# Minibinder design against a Rathayibacter HEPN domain-containing protein

The target is a HEPN domain-containing protein from an unclassified Rathayibacter, possibly a single domain of it.

Target sequence: MRPAEASLDAIREGADEVGRLARNASPALLAAAEKLYKVYRAALSIPLAFARGGLSSSESHDLVERSIRAELAVGSGVSERELSRELERAHLLVEDLPLTRAALAAARIRWRAAEVICSVAALLPRSGRESPSASCPASSNARTCSSRTCR

Starting minibinder sequence: MKELIKKLFKKFKEEGSEGVDPYEVQFDMFRLIAKAFGIPYDEEELEEIYENYSPEEAFDGFEDILFRNLDR

Computed backbone of the complex, before any changes:
Amino acid sequence: MRPAEASLDAIREGADEVGRLARNASPALLAAAEKLYKVYRAALSIPLAFARGGLSSSESHDLVERSIRAELAVGSGVSERELSRELERAHLLVEDLPLTRAALAAARIRWRAAEVICSVAALLPRSGRESPSASCPASSNARTCSSRTCR
Amino acid sequence: MKELIKKLFKKFKEEGSEGVDPYEVQFDMFRLIAKAFGIPYDEEELEEIYENYSPEEAFDGFEDILFRNLDR
Repeated sequence: MRPAEASLDAIREGADEVGRLARNASPALLAAAEKLYKVYRAALSIPLAFARGGLSSSESHDLVERSIRAELAVGSGVSERELSRELERAHLLVEDLPLTRAALAAARIRWRAAEVICSVAALLPRSGRESPSASCPASSNARTCSSRTCR
Repeated sequence: MKELIKKLFKKFKEEGSEGVDPYEVQFDMFRLIAKAFGIPYDEEELEEIYENYSPEEAFDGFEDILFRNLDR
């Protein structure tokens, strides 16, 4: 084999390896996203533990959710803004993207695929009330989901 | 609405589908778009695309279903 052909083969083999290594990271990143979502949901079930200013009155959901996100951001080592993006992605992967989740778990696709589909999902019109952190017209109604319990 | 859907599909094609198994991601993307815009679809038709189309054909097939049913 000529030296140039051997070098080209090595470059192609290296590129294939990069893709394989990137795909192999997907299950671990998915597990972290799934754990983040699960912990967030668990924190929502104990809102009084996160109600710092609730003196003898019920806390607003917004205050409790911000406290939860602040706690999770510190624990996971990221900023609150980055934690919010990660949580939105985790929510989508767990609740709305079952085939993408399965492919990530099987290391068939790269984590970038999860980032792309979630970035496109962010451009979709919101049905309101989906997330307090989501900024969209308040056009939500009971028609799509009468309560968050239908999840 | 049609222009926004075309923009979403173009963005998806440009950012992520290259060299990736597109079925899982495309199918999930189709369902997200259909839900967001209230577009009805037939699950058997989706299954036919999933089972019988190449990855390149699948993208066009999903788009065609969306546009055929856009005002239902």

All structures and changes in binding described here come from computation, not from measurement.

## 1. L8I/E24Q/D28M

L8I/E24Q/D28M is far less likely to bind, by the model, than the starting sequence, which remains the parent. In the parent, Leu8 in binder helix 1 rests against target Val120, Leu123 and Leu124. In binder helix 2, Glu24 forms a salt bridge with target Arg108, and Asp28 hydrogen-bonds to the target's Thr100 and the backbone of Leu99 and Thr100. The variant cannot be placed reliably on the target. Removing both carboxylates is a plausible cause, but the three mutations cannot be separated.

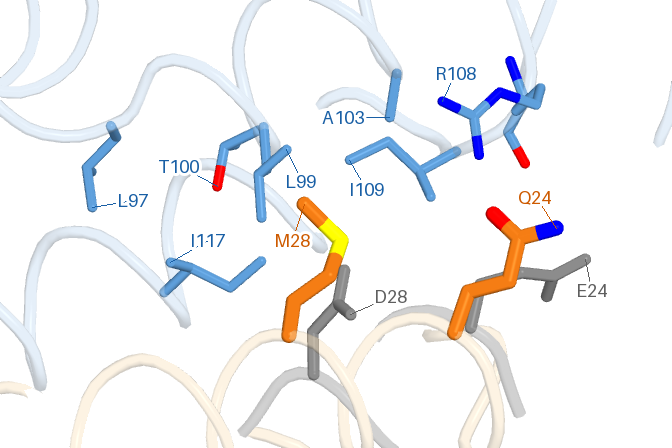
D28M and E24Q near target Leu99, Thr100 and Arg108, with old side chains in gray, new ones in orange and target residues in blue. Only one of the repeated predictions is pictured each time, with dashes for its possible hydrogen bonds; the text follows the consensus of the predictions, so the two can differ.

## 2. F12L/E15D/K35I

F12L/E15D/K35I underperforms the parent in silico. In binder helix 1, Phe12 covers target Val116 and Val120, whereas Leu12 only grazes Val116 and Ile117. Asp15 keeps the contact with target Val116 but lacks Glu15's backbone hydrogen bond to Arg112. In binder helix 2, Ile35 cannot replace Lys35's salt bridge with target Asp96. The binder moves, and any of these losses could contribute.

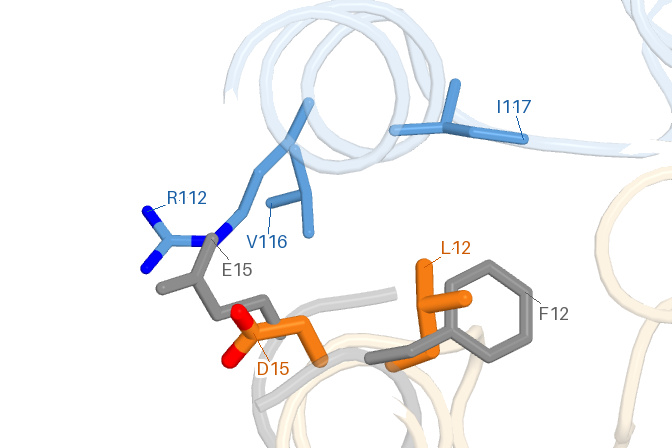
E15D and F12L beside target Arg112, Val116 and Ile117, with the parent overlaid on the new pose.

## 3. F37Q

F37Q is predicted to be harmful. Phe37, in binder helix 2, lies against target Pro125, while Gln37 only brushes Leu124, Pro125 and Ser127. The binder repositions, and its Phe12 loses target Val120. An aromatic ring probably suits the nonpolar proline surface better than an amide does.

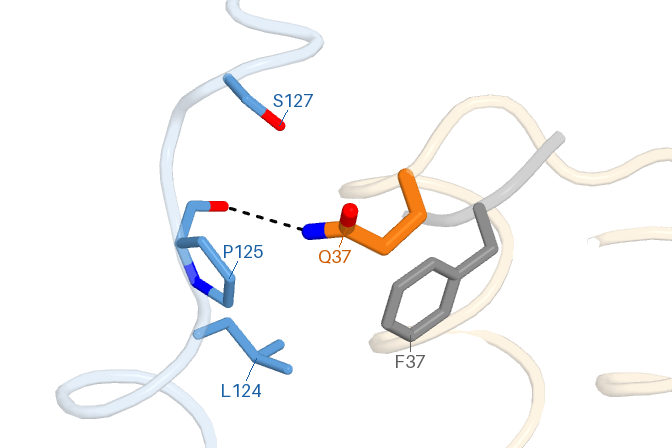
F37Q with target Leu124, Pro125 and Ser127.

## 4. M29I

M29I is expected to reduce affinity. Met29 in binder helix 2 reaches both Ile117 and Val120 on a target helix, but Ile29 reaches only Val120. As the binder resettles, its Lys11, Phe12 and Leu32 each lose a contact. Methionine's long, flexible chain may fit here in a way that the shorter, β-branched isoleucine cannot.

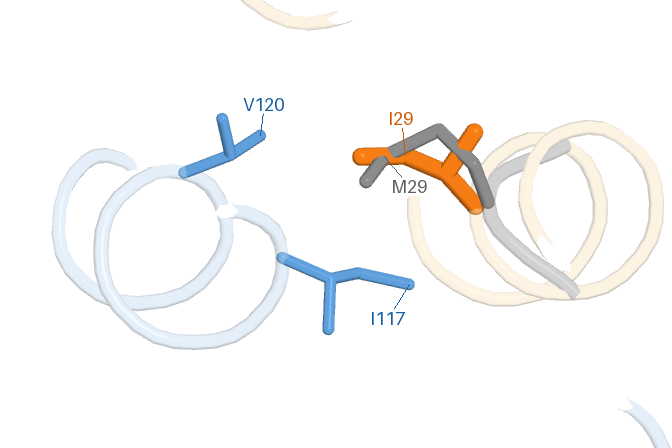
M29I against target Ile117 and Val120, with the parent overlaid on the new pose.

## 5. L32H

L32H makes a poorer predicted binder. Leu32, in binder helix 2, contacts target Asp96, Leu97 and Ile117. His32 keeps Asp96 but trades the other two for Ala121 and Leu124. These surroundings are mostly nonpolar, so partly burying a polar imidazole may cost more than the new contacts return.

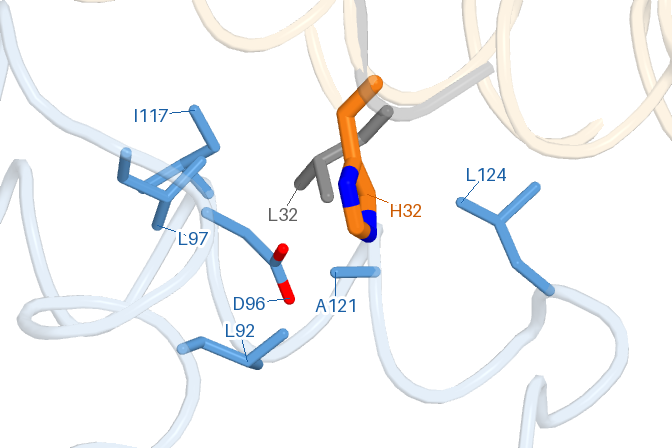
L32H among target Asp96, Leu97, Ile117, Ala121 and Leu124.

## 6. V25S

V25S underperforms in silico. Val25 in binder helix 2 sits against target Ile117, while Ser25 has only glancing contact with Thr100, Ile109, Ala113 and Ile117. The small hydroxyl side chain probably leaves this largely hydrophobic space underfilled.

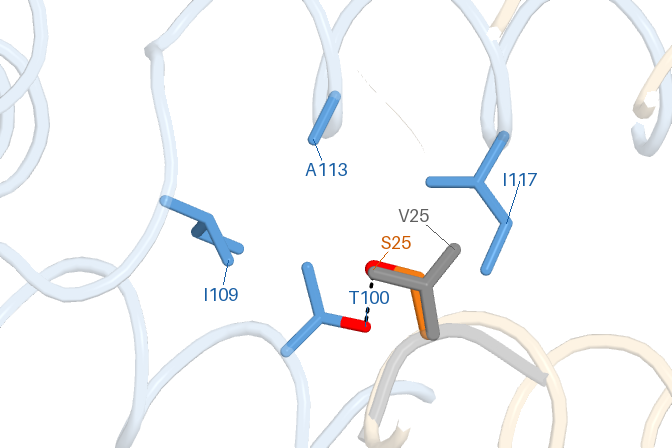
V25S with target Thr100, Ile109, Ala113 and Ile117.

## 7. A36D

With A36D, the design is less likely to bind, by the model. Ala36 in binder helix 2 touches target Leu124. Asp36 ends up elsewhere, against target Leu97 and Leu99 and hydrogen-bonded to Thr100 and the Leu99–Thr100 backbone, just as Asp28 is in the parent. Binder Phe37 also leaves target Pro125. This suggests that the target site attracts carboxylates, and that a second aspartate can pull the helix into a less favorable register.

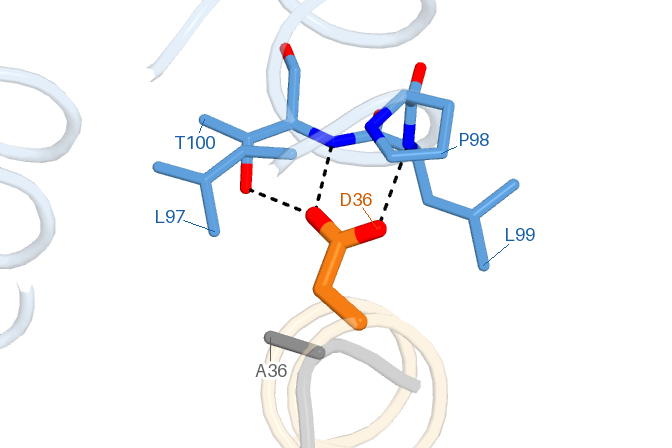
A36D beside target Leu97, Pro98, Leu99 and Thr100, with the parent overlaid on the new pose.

## 8. V25W

V25W is predicted to be severely harmful. Where binder Val25 fits against target Ile117, tryptophan yields no dependable model of the complex. The indole is probably too large for the space. Together with V25S, this points to a position that needs a nonpolar side chain of modest size.

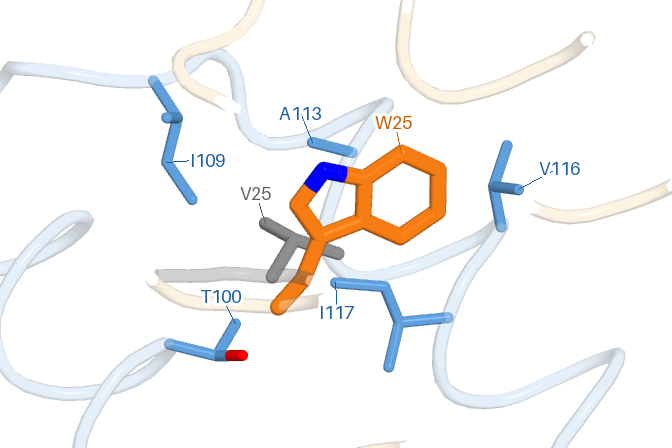
V25W with target Thr100, Ile109, Ala113, Val116 and Ile117.

## 9. A36G

A36G is expected to enhance affinity, and this variant becomes the parent sequence. Binder Gly36 gives up alanine's contact with target Leu124 and only skims Pro125. Elsewhere, binder Phe12 gains target Ile117, Val25 gains Ile109, and Leu32 exchanges Leu97 for Ala121, while Glu24 loses Ala103 and Phe27 loses Leu99. Glycine usually destabilizes a helix, but removing the methyl group here may let neighboring residues settle better onto the target's hydrophobic surface.

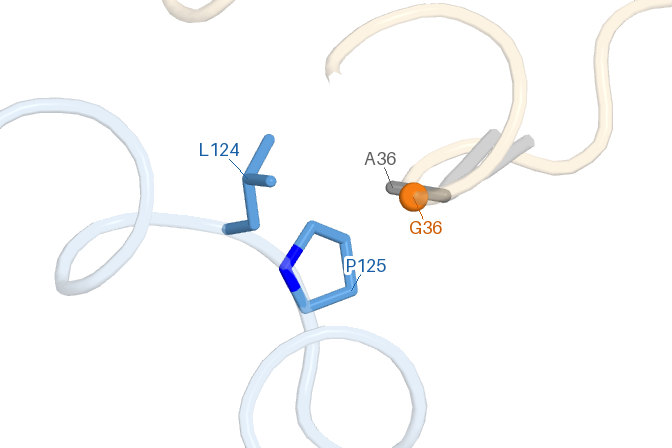
A36G next to target Leu124 and Pro125.

## 10. L4R/K11I/G16S

L4R/K11I/G16S outperforms the A36G parent in silico and replaces it, so all four mutations carry forward. In binder helix 1, Arg4 lightly touches target Leu123, as Leu4 does, and also Pro125. Ile11 only grazes target Val120 and Leu123, whereas Lys11 lies against both and Ser119. Ser16, in the following binder loop, stays at the fringe of target Val116.

These slight contacts do not explain the gain. Binder Glu15 does acquire a salt bridge with target Arg112, which may help, but no single mutation can be credited.

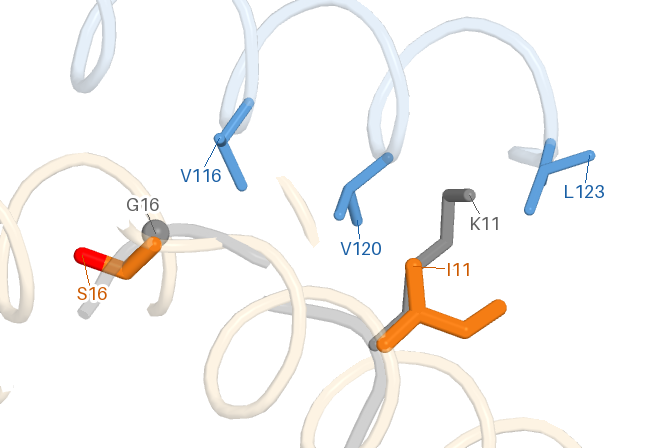
K11I and G16S near target Val116, Val120 and Leu123, with the parent overlaid on the new pose.

## 11. G19F

G19F is a much poorer predicted binder than the new parent. Gly19, in the loop between binder helices 1 and 2, has no lasting contact with the target. Phe19 reaches target Ala113 and Val116, but the binder is displaced: its Pro22 and Val25 lose Ile109, and its Phe12 loses Ile117. The ring may wedge the partners apart, or the loop may need glycine's flexibility.

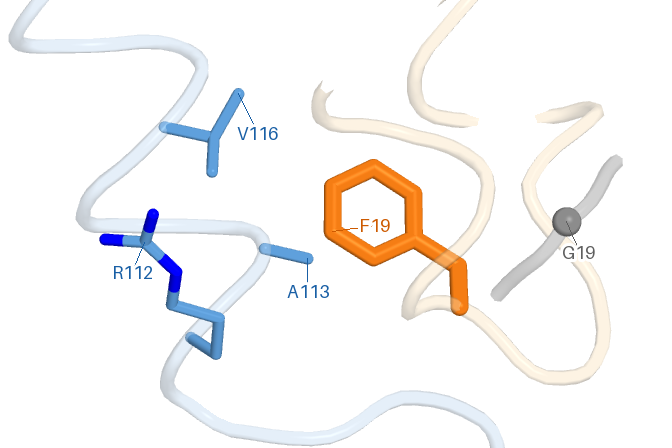
G19F by target Arg112, Ala113 and Val116, with the parent overlaid on the new pose.

## 12. K7E/E24D/V25L

K7E/E24D/V25L is expected to reduce affinity. Position 7 in binder helix 1 makes no consistent target contact with either charge. Binder Asp24 retains the salt bridge to target Arg108 and adds Ala103. Binder Leu25 keeps target Ile109 but swaps Ile117 for Ala113, and the binder's placement changes. A size limit at position 25 would fit this result, although the leucine is not tested alone.

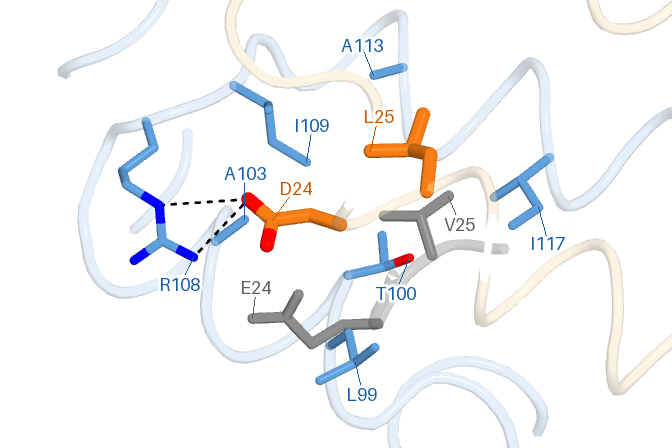
E24D and V25L with target Leu99, Arg108, Ile109, Ala113 and Ile117.

## 13. F12A/G19F/E24D

F12A/G19F/E24D is predicted to be harmful. Binder Ala12 scarcely reaches target Val120, whereas Phe12 spans Val116, Ile117 and Val120. Binder Phe19 again meets target Ala113 and Val116, and Asp24 keeps its Arg108 salt bridge. The binder moves, taking its Pro22 off target Ile109. The setback is smaller than for G19F alone, perhaps because trimming Phe12 makes room for the new ring, though E24D could also matter.

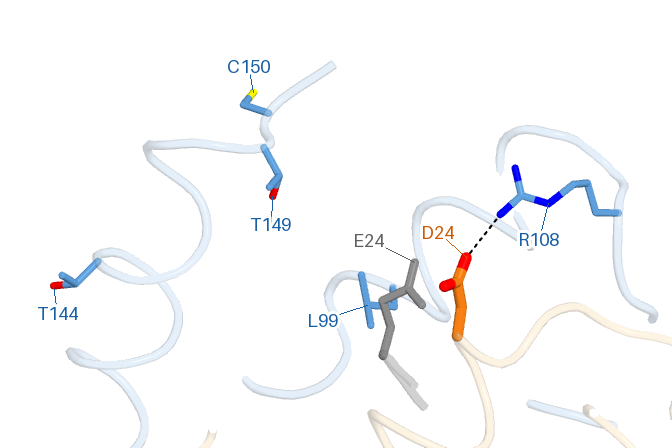
E24D with target Leu99 and Arg108, and Thr144, Thr149 and Cys150 also drawn.

## 14. E24D/I33L/F37A

E24D/I33L/F37A underperforms by a wide margin in silico. Binder Asp24 still pairs with target Arg108, and Leu33 in helix 2 sits more firmly on target Leu124 than Ile33 does. Binder Ala37, however, loses the hold that Phe37 has on target Leu124 and Pro125, and the binder realigns. Loss of the ring is a likely contributor given F37Q, but this combination does not isolate it.

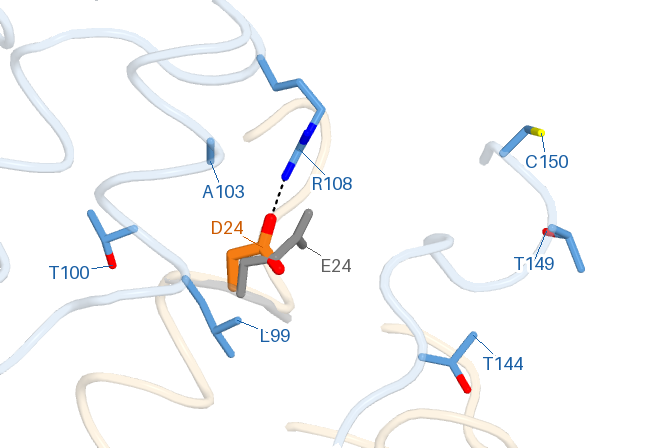
E24D near target Leu99, Thr100, Ala103 and Arg108.

## 15. D28L

D28L is expected to reduce affinity sharply. Binder Leu28 contacts target Leu99, Thr100 and Ile117 but cannot make Asp28's hydrogen bonds. The binder adopts a different position, in which its Phe12 loses target Val116, Ile117 and Val120. The aspartate appears to fix the binder's orientation by satisfying backbone groups that a hydrocarbon cannot. This also fits the outcome of the earlier variant carrying D28M.

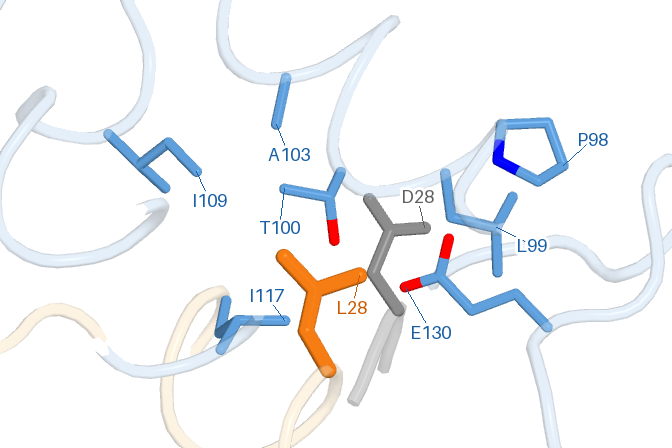
D28L with target Pro98, Leu99, Thr100, Ile109 and Ile117.

## 16. R31W

R31W makes the design far less likely to bind, by the model. Arg31 in binder helix 2 only brushes target Leu99, and Trp31 finds no stable partner. The binder shifts, with its Phe12 losing target Ile117 and its Leu32 losing Asp96. The contacts at position 31 do not account for so large a drop. One possibility is that arginine supports the binder's own acid-rich helix.

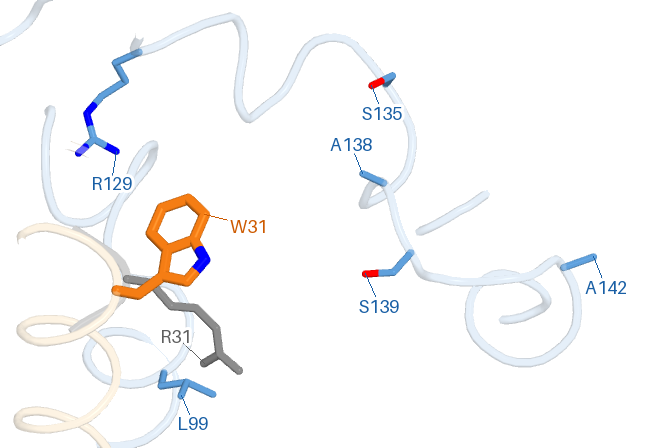
R31W with target Leu99, Arg129, Ser135, Ala138, Ser139 and Ala142.

## 17. L8M/R31K/F37L

L8M/R31K/F37L is a poorer predicted binder, and the parent is retained. Binder Met8 adds target Leu124 to Leu8's contacts with Val120 and Leu123. Binder Lys31 has no persistent target contact, and Leu37 still meets target Leu124 and Pro125. Binder Lys7 and Ile11 gain contact with target Leu123, but Phe12 loses Ile117 and Val120, and Val25 loses Ile109. Gains at the edge may not offset looser central packing, though the mutation responsible is unknown.

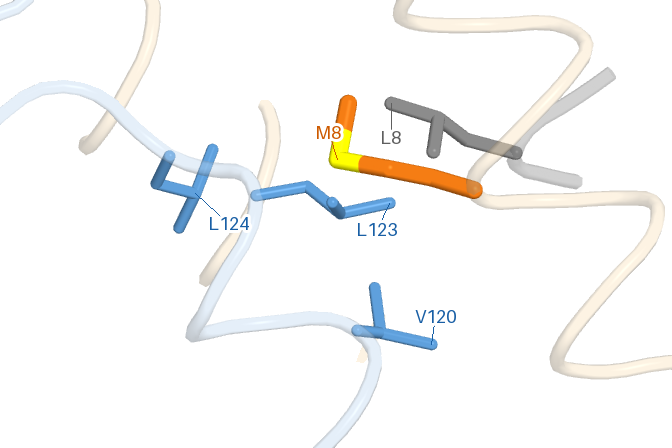
L8M against target Val120, Leu123 and Leu124.

## Final design

The best design is the variant from section 10, carrying L4R/K11I/G16S/A36G. It is a far better predicted binder than the starting sequence, and its interface is modelled with confidence.

Final sequence: MKERIKKLFKIFKEESSEGVDPYEVQFDMFRLIAKGFGIPYDEEELEEIYENYSPEEAFDGFEDILFRNLDR

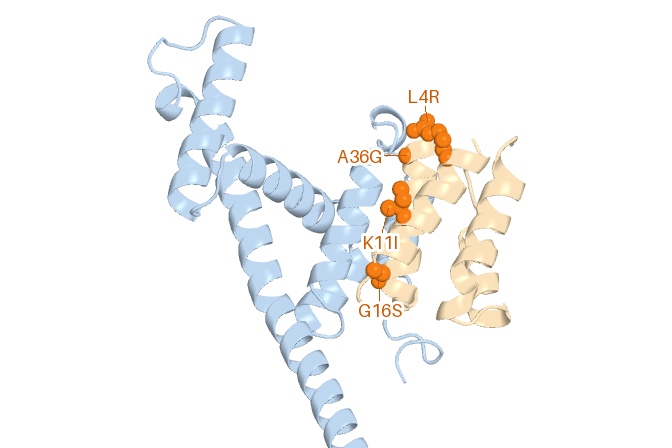
The whole final complex, with the target in pale blue, the binder in pale orange and side chains that differ from the start as orange spheres.

## What the predictions favor

The predictions favor a closely fitted nonpolar face over target Ile109, Val116, Ile117, Val120, Leu123, Leu124 and Pro125. The binder supplies Leu8, Phe12, Pro22, Val25, Leu32 and Phe37. Single mutations support a compact hydrophobe at binder position 25, methionine over isoleucine at 29, leucine over histidine at 32, phenylalanine over glutamine at 37, and glycine at 36. Support for Phe12 is less direct, coming from its contacts and from combined mutations.

Among polar contacts, the clearest preference is for binder Asp28, which hydrogen-bonds to the target's Leu99–Thr100 segment. Salt bridges flank the core, from binder Glu15, Glu24 and Lys35 to target Arg112, Arg108 and Asp96 respectively, though none is tested in isolation.

On the binder, the predictions argue against a hydrophobe at 28, polar replacements at 25, 32 and 37, an aspartate at 36, and bulky aromatics at 19, 25 and 31. A new local contact appears to be worth little when it draws Phe12 or Val25 away from the target.